A patch of protein that mixes acidic side chains with greasy ones poses a double problem. A binder must cover the hydrocarbon, yet give a new partner to any charge it strips of water. The site here, made largely of strands and loops on the small subunit of acetolactate synthase 2 from Gammaproteobacteria, is such a patch, and the binder is an antibody Fv. However plausible they look, all the structures and binding effects below are computed, and none is measured.

Target: MKHTLFIVAKQRPEVLERLLRVTRHRGFSIINMQVHLNDEGLIEVNMQVQSARAVTLLSNQLDKLIDVTCCEVLNNANSAHCANE

Starting design: VH: EVQLQESGPSLVKPSQTLSLTCSVTGDSITLDYWSWIRKFPGNKLEYMGYISTDGDTYYHPSLKSRISITRDTSKNQHYLQLSSVTTEDTATYYCANAMRRYWGEGTLVTVSA VL: DIVLTQSPATLSVTPGDSVSLSCRASQSISRKLHWYQQKSHESPRLLIKYGTIRESGIPSRFSGSGSGTDFTLSINSVETEDFGMYFCQQSKNLPYTFGGGTKLEIK

The two are predicted to dock like this:
Amino acid sequence: MKHTLFIVAKQRPEVLERLLRVTRHRGFSIINMQVHLNDEGLIEVNMQVQSARAVTLLSNQLDKLIDVTCCEVLNNANSAHCANE
Amino acid sequence: EVQLQESGPSLVKPSQTLSLTCSVTGDSITLDYWSWIRKFPGNKLEYMGYISTDGDTYYHPSLKSRISITRDTSKNQHYLQLSSVTTEDTATYYCANAMRRYWGEGTLVTVSA
Amino acid sequence: DIVLTQSPATLSVTPGDSVSLSCRASQSISRKLHWYQQKSHESPRLLIKYGTIRESGIPSRFSGSGSGTDFTLSINSVETEDFGMYFCQQSKNLPYTFGGGTKLEIK
Repeated sequence: MKHTLFIVAKQRPEVLERLLRVTRHRGFSIINMQVHLNDEGLIEVNMQVQSARAVTLLSNQLDKLIDVTCCEVLNNANSAHCANE
Repeated sequence: EVQLQESGPSLVKPSQTLSLTCSVTGDSITLDYWSWIRKFPGNKLEYMGYISTDGDTYYHPSLKSRISITRDTSKNQHYLQLSSVTTEDTATYYCANAMRRYWGEGTLVTVSA
Repeated sequence: DIVLTQSPATLSVTPGDSVSLSCRASQSISRKLHWYQQKSHESPRLLIKYGTIRESGIPSRFSGSGSGTDFTLSINSVETEDFGMYFCQQSKNLPYTFGGGTKLEIK
């Protein structure tokens, strides 16, 4: 089952590594990932993941991370972006 | 938990400099971006600019010749200065954090002779 | 600058009605549209971020939809505390801009 996550986090040195570690630990494979630093010092992440597990196991855990300010599961039509466009 | 409070004079004469202080409690000002936003009579909001975690600033182009946003990290405060004010600068001034999740109470500044 | 046009300017309703507020951007802003409520004598309050994401503590009767240029704030079964001003704001390009607001008032 494939899902797209939209995540916003404060830019900290370790935040991206922590995001990836939790994703791996919860048993989700990353298919693609786009990261954009916005004008307000926030990292906007679009991440497509695949697993047999329920995606809420991952999204709930990511939402609990200290530097994560939001985490939402999108349908595939909405995966297109928080890009600069 | 995070609280912001604006302070400064409520009345400023034309051609003077408007100076406001935003006092922040519950978070360090070095860990977020801090913005000034004003609301004119008639409910028009204008984003004025910000100061970043590193102290870099952005200013609205229409204000760039008159605006200064600075900070004092030891007092956990940031400041707005707007020079050469006119009656068109009469507004309620707010400070806010990056996502505008936290706002100050706002302070009305009237520019009048 | 990106212009945000809110409509209607005023919306008069009875408590219990469901309403939709419109915000249109002059160019695509992707999902970088945020909604605020401002009651009399209060500071703005963030309701919806990134078009659809409800801020923590915001009642579930508030929802956002849309992307690109057309965005909607919906209030399902308006309550008396919901009357006030509603503003949209874009964070796609500096300078960030606000819409002109919609006043939600009792009929």

Numbering runs sequentially along each chain. Binder residues are marked heavy or light, and unmarked residues belong to the target. Each candidate is built from, and compared with, the incumbent, the best design so far.

Problem. Heavy Y33, in CDR-H1, rests against E40 and G41. Would ordering heavy Y33Q give a better binder than the starting design?

Solution. No, a worse one is predicted, and the swap is dropped. The candidate has no reliable placement on the target. A flat ring probably covers this loop, where glycine leaves the backbone exposed, better than a flexible amide can.

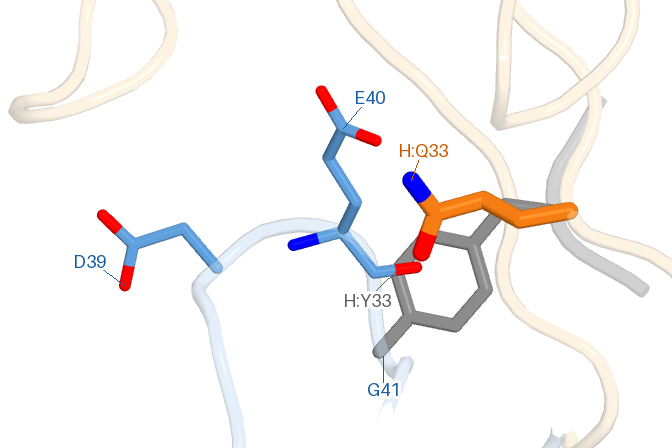
Heavy Y33Q beside D39, E40 and G41, with the old side chain gray, the new one orange and target residues blue, as in all the close-ups. Dashes in these pictures mark polar contacts in a single prediction; only those that persist from model to model count as bonds in the text.

Problem. Light Y50, in CDR-L2, lies against F6 and V8 and hydrogen-bonds to E44. After light Y50Q, does the binder attach better than before?

Solution. No, it is predicted to attach far less well, and its position becomes uncertain. Glutamine can donate a hydrogen bond, but it lacks the aromatic face that presumably suits F6 and V8. The tyrosine stays.

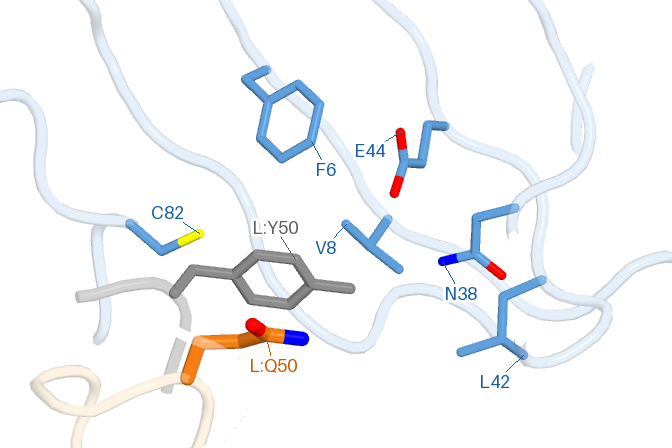
Light Y50Q with F6, V8, N38, L42 and E44.

Problem. Heavy R100, in CDR-H3, forms a salt bridge with E40. Light K92, in CDR-L3, touches E85 and hydrogen-bonds to its backbone. Is heavy R100G + light K92Q an upgrade over the incumbent?

Solution. No, it is a large predicted downgrade, with no trustworthy model of the complex. Both swaps remove a positive charge near a glutamate. Losing the salt bridge is a plausible cause, but this pair cannot apportion the blame.

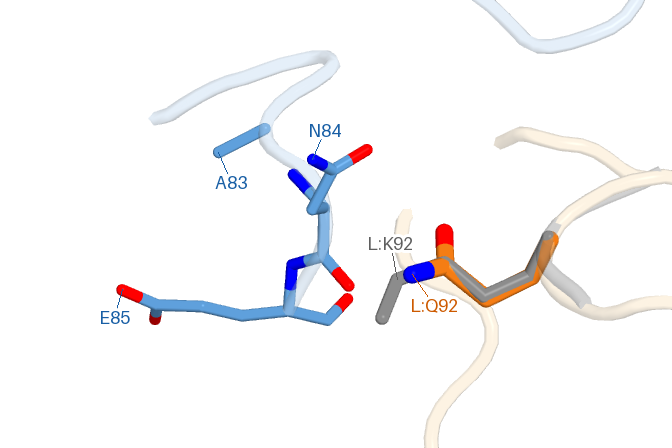
Light K92Q near A83, N84 and E85, with the candidate laid onto the incumbent's pose.

Problem. Heavy Y33 covers E40 and G41, while light S28, in CDR-L1, has no steady target contact. Would heavy Y33L + light S28N bind more weakly than the incumbent, or more strongly?

Solution. More weakly, the prediction says, and the candidate cannot be placed with confidence. Suspicion falls on heavy Y33L, the swap at a contact position. If so, a greasy side chain alone does not replace the ring.

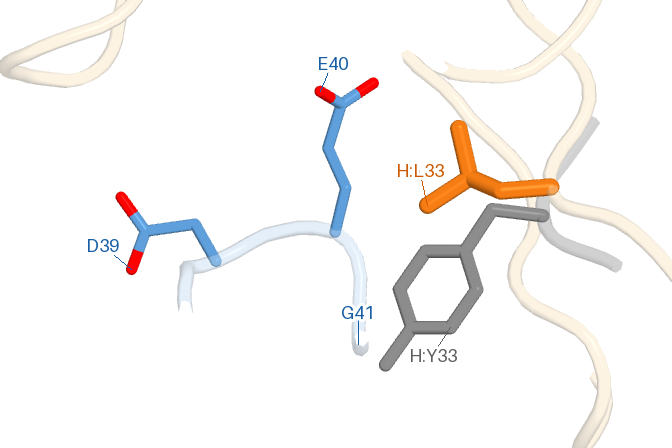
Heavy Y33L beside D39, E40 and G41.

Problem. In CDR-H3, heavy A98 sits against E40 and heavy M99 against L42. After heavy A98D + heavy M99I, how well does this binder bind?

Solution. Less well than before, by prediction, and the starting design remains the incumbent. No dependable pose emerges. Aspartate may be repelled by E40, and branched isoleucine may fit L42 less easily than pliable methionine. Either could be responsible.

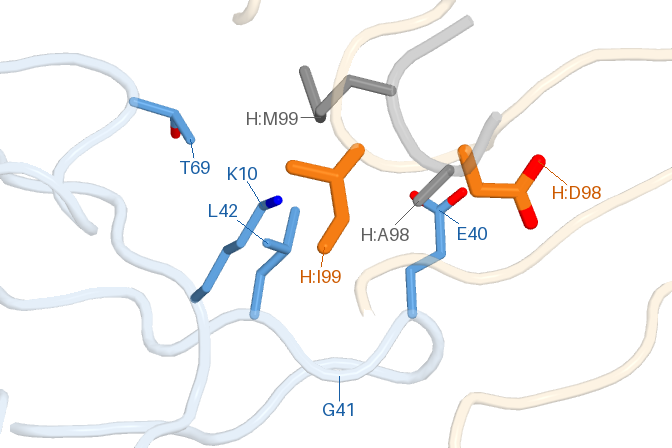
Heavy A98D + heavy M99I laid onto the incumbent's pose, with K10, E40, G41, L42 and T69.

Problem. Light S91, in CDR-L3, makes no lasting contact with the target. What does light S91F do to binding?

Solution. Nothing notable: predicted binding holds steady, and the swap is not kept. The new ring only grazes E44, and light Y50 also settles against that residue. Extra bulk seems to be tolerated here without finding much to cover.

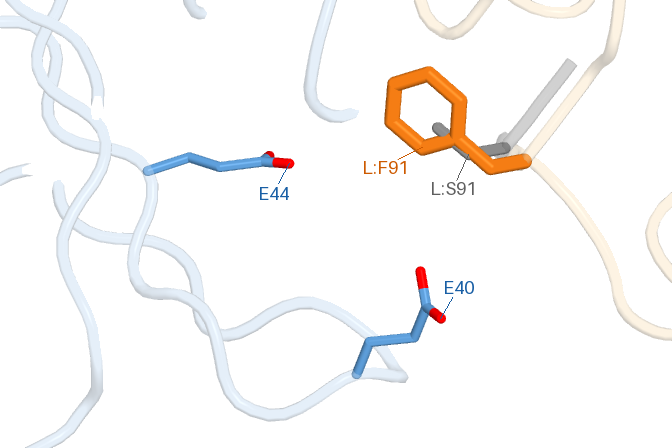
Light S91F with E40 and E44.

Problem. In CDR-L1, light S28 has no steady partner and light K32 forms a salt bridge with E44. Would ordering light S28N + light K32R give a better binder?

Solution. Yes, a far better one is predicted, and this candidate becomes the incumbent. Light R32 keeps the salt bridge and also lies against H36, while light N28 still has no steady partner. The pose shifts: the backbone of heavy L31 hydrogen-bonds to K10, heavy Y50 meets E40, and light Y50 presses against E44. Arginine is the likelier contributor, since its flat guanidinium group can pair with a carboxylate while leaning on a ring, though the swap is not tested alone.

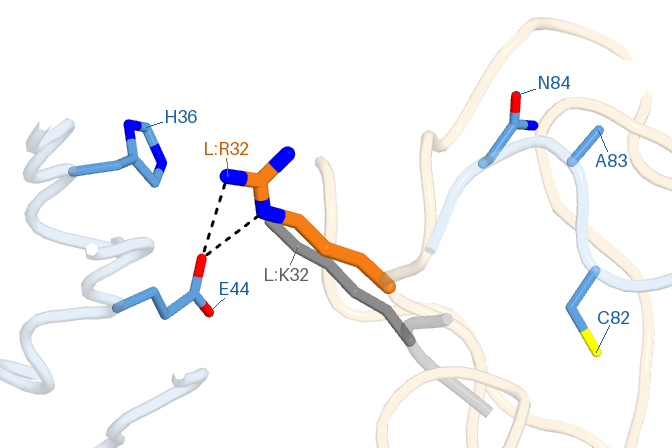
Light K32R with H36, E44, C82, A83 and N84.

Problem. Light R32 engages H36 and E44, and light K92 now just brushes D39. After light R32V + light K92L, does the binder attach better?

Solution. No, it is expected to attach less well, so both swaps are discarded. Light V32 scarcely reaches E44, and light L92 brushes D39 as lysine did. E40 gains a hydrogen bond from the backbone of heavy M99, but loses one from heavy Y47 and its contact with heavy Y50. Short, uncharged valine cannot form the salt bridge, which probably explains part of the decline.

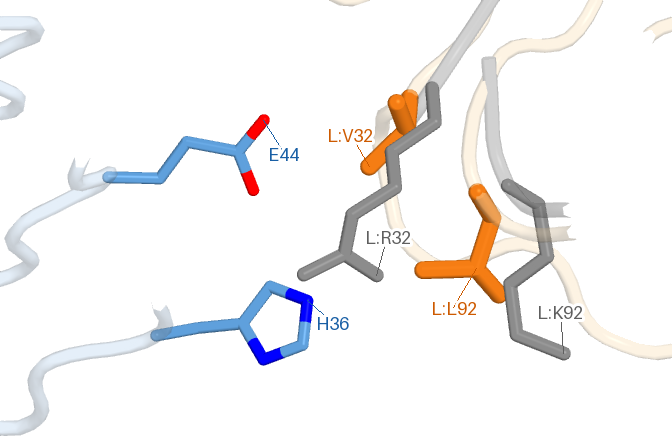
Light R32V + light K92L with H36 and E44.

Problem. Light R31, in CDR-L1, rests against F6. Is light R31Y an upgrade over the incumbent?

Solution. Yes, it is a predicted upgrade and is carried forward. Light Y31 keeps the F6 contact, adds H81 and hydrogen-bonds to N46. Light R32 also gains a salt bridge with E85, and the backbone of light Y50 a hydrogen bond to H81. These aromatic and neutral polar neighbours appear to suit a ring with a hydroxyl better than a positive charge.

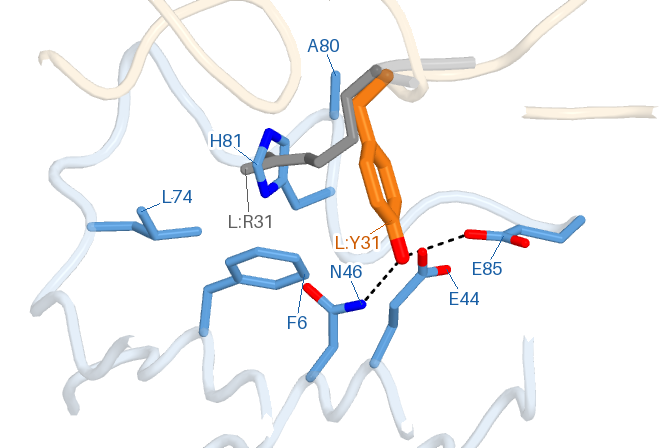
Light R31Y with F6, E44, N46, A80, H81 and E85.

Problem. Heavy R100 pairs with E40, and light S30, in CDR-L1, lightly touches E85. Would heavy R100T + light S30G bind more weakly or more strongly?

Solution. Far more weakly, as modelled, with no credible placement on the target. The incumbent stands. Threonine has neither the reach nor the charge to pair with E40, though glycine may also loosen CDR-L1.

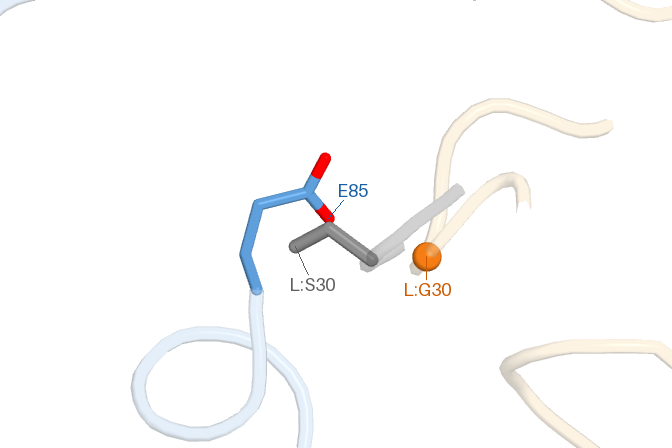
Light S30G near E85.

Problem. Take heavy R100, the salt-bridge partner of E40, by itself. After heavy R100L, how well does this binder bind?

Solution. Far less well, by prediction, and the pose is again unresolved. This lone swap shows that the arginine matters in the model. E40 is surrounded by binder side chains, and enclosing a carboxylate without a countercharge is likely to be costly. That reading also fits the glycine and threonine candidates.

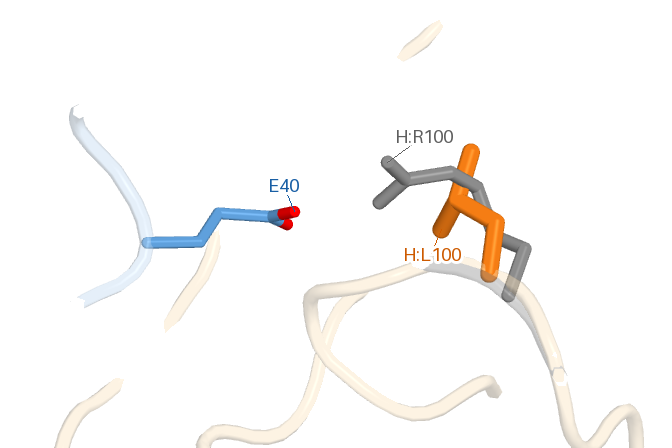
Heavy R100L near E40, with the candidate laid onto the incumbent's pose.

Problem. Heavy A98 nestles against E40. What does heavy A98T do to binding?

Solution. Predicted binding hardly moves, so alanine stays. Heavy T98 contacts L42 in place of E40, apparently an even trade. The position seems able to take a slightly larger neutral side chain.

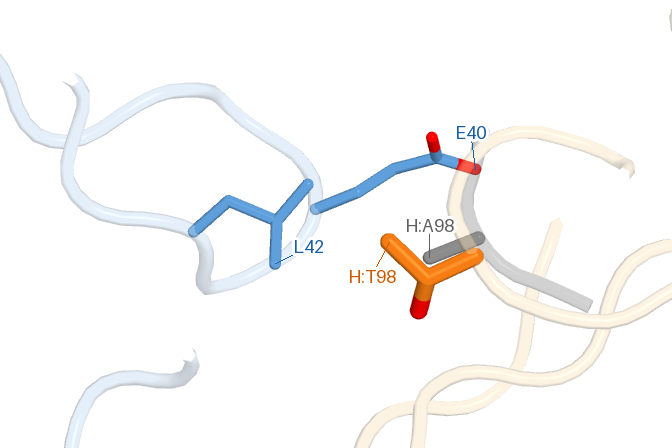
Heavy A98T with E40 and L42.

Problem. Heavy S35, in CDR-H1, skims E40, and light S30 skims E85. Would ordering heavy S35T + light S30K give a better binder?

Solution. Yes, a better one is predicted, and it takes over as incumbent. Heavy T35 still only skims E40. Light K30 lies along A80 and A83, hydrogen-bonds to the backbone of A83 and forms a salt bridge with E85. Heavy Y47 gains packing against E40, while light Y50 loses its backbone hydrogen bond to H81. Lysine's long stem and charged tip look well matched to the target's acidic tail, although the threonine may contribute too.

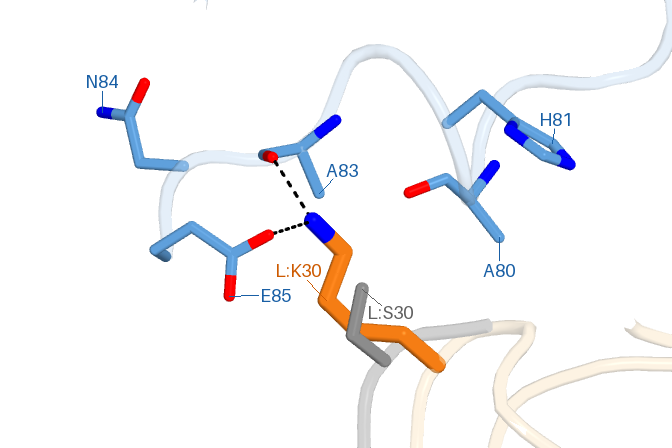
Light S30K with A80, H81, A83, N84 and E85.

Problem. Light K30 holds A80, A83 and E85. Light R32 touches H36 and forms salt bridges with E44 and E85. After light K30Q + light R32K, does the binder attach better?

Solution. No, it is predicted to attach far less well, and the incumbent is unchanged. Light Q30 merely touches E85, and light K32 keeps only the bridge to E44. Light Y31 also loses its N46 hydrogen bond and a contact with A80. With both bridges to E85 gone, the loop's hold on the tail probably slackens, but the two swaps cannot be judged separately.

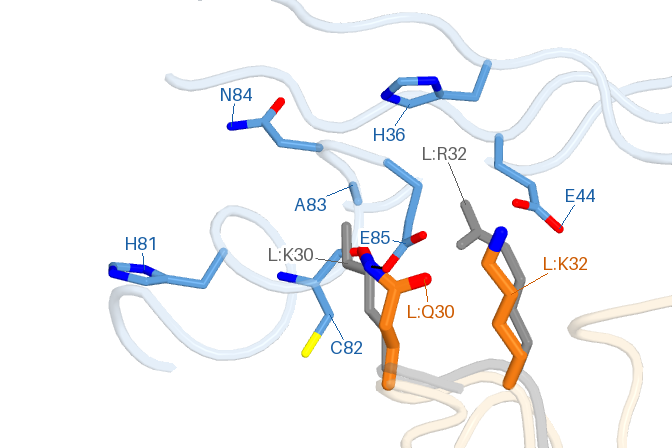
Light K30Q + light R32K with H36, E44, H81, A83 and E85.

Problem. Light Y50 covers F6, V8 and E44 and hydrogen-bonds to E44. Is light Y50R an upgrade over the incumbent?

Solution. No, it is a steep predicted downgrade, and no convincing pose is found. Arginine could in principle pair with E44, but, like glutamine, it gives up the aromatic ring. Covering F6 and V8 seems to be an essential part of the job.

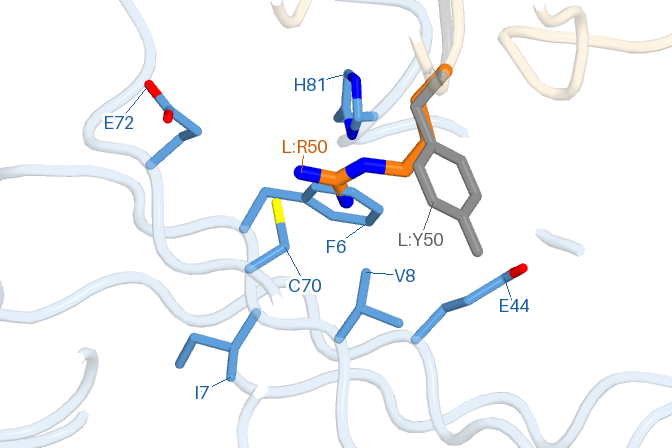
Light Y50R laid onto the incumbent's pose, with F6, V8, E44, C70 and E72.

Problem. Heavy Y33 lies over E40 and G41, and heavy R100 forms its salt bridge with E40. Would heavy Y33L + heavy R100K bind more weakly or more strongly?

Solution. Far more weakly, according to the prediction, so neither swap is kept. Heavy L33 touches E40 but not G41, heavy K100 preserves the salt bridge, and heavy A98 trades E40 for L42. These modest contact changes do not fully explain so large a loss. The ring, the guanidinium shape or both may matter.

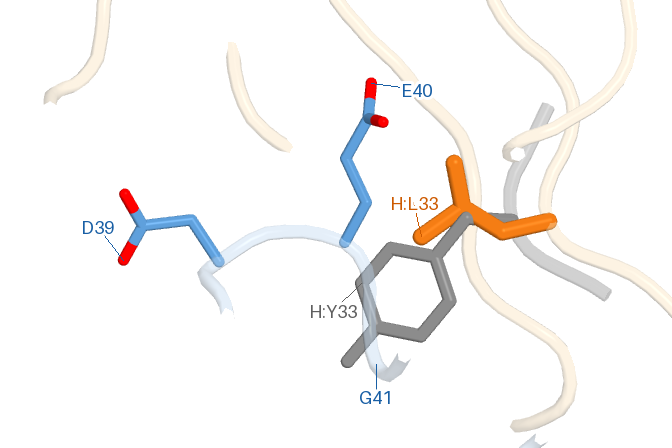
Heavy Y33L with D39, E40 and G41.

The best design overall carries heavy S35T + light S28N + light S30K + light R31Y + light K32R. It is predicted to bind far better than the start, and its interface is modelled with confidence.

Final design: VH: EVQLQESGPSLVKPSQTLSLTCSVTGDSITLDYWTWIRKFPGNKLEYMGYISTDGDTYYHPSLKSRISITRDTSKNQHYLQLSSVTTEDTATYYCANAMRRYWGEGTLVTVSA VL: DIVLTQSPATLSVTPGDSVSLSCRASQNIKYRLHWYQQKSHESPRLLIKYGTIRESGIPSRFSGSGSGTDFTLSINSVETEDFGMYFCQQSKNLPYTFGGGTKLEIK

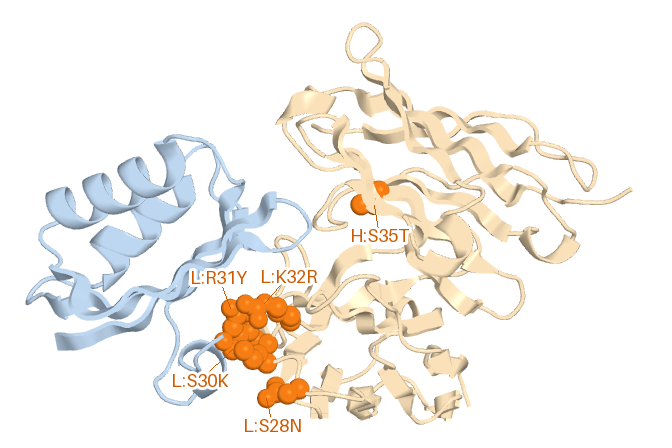
The whole final complex, with the target pale blue, the binder pale orange and the side chains that differ from the start as orange spheres.

For this target, the predictions favor long, positively charged side chains at the glutamates: arginine at heavy 100 for E40, arginine at light 32 for E44 and E85, and lysine at light 30 for E85 and the neighbouring tail. They favor tyrosine where a surface needs covering: light 50 over F6, V8 and E44, light 31 among F6, N46 and H81, and heavy 33 over E40 and G41. A small neutral residue suffices at heavy 98, and added bulk at light 91 brings no clear gain.

The predictions argue against stripping those charges or replacing the rings at light 50 and heavy 33. More tentatively, since the evidence comes from paired swaps, they discourage placing an acid beside E40 or treating lysine as a stand-in for arginine.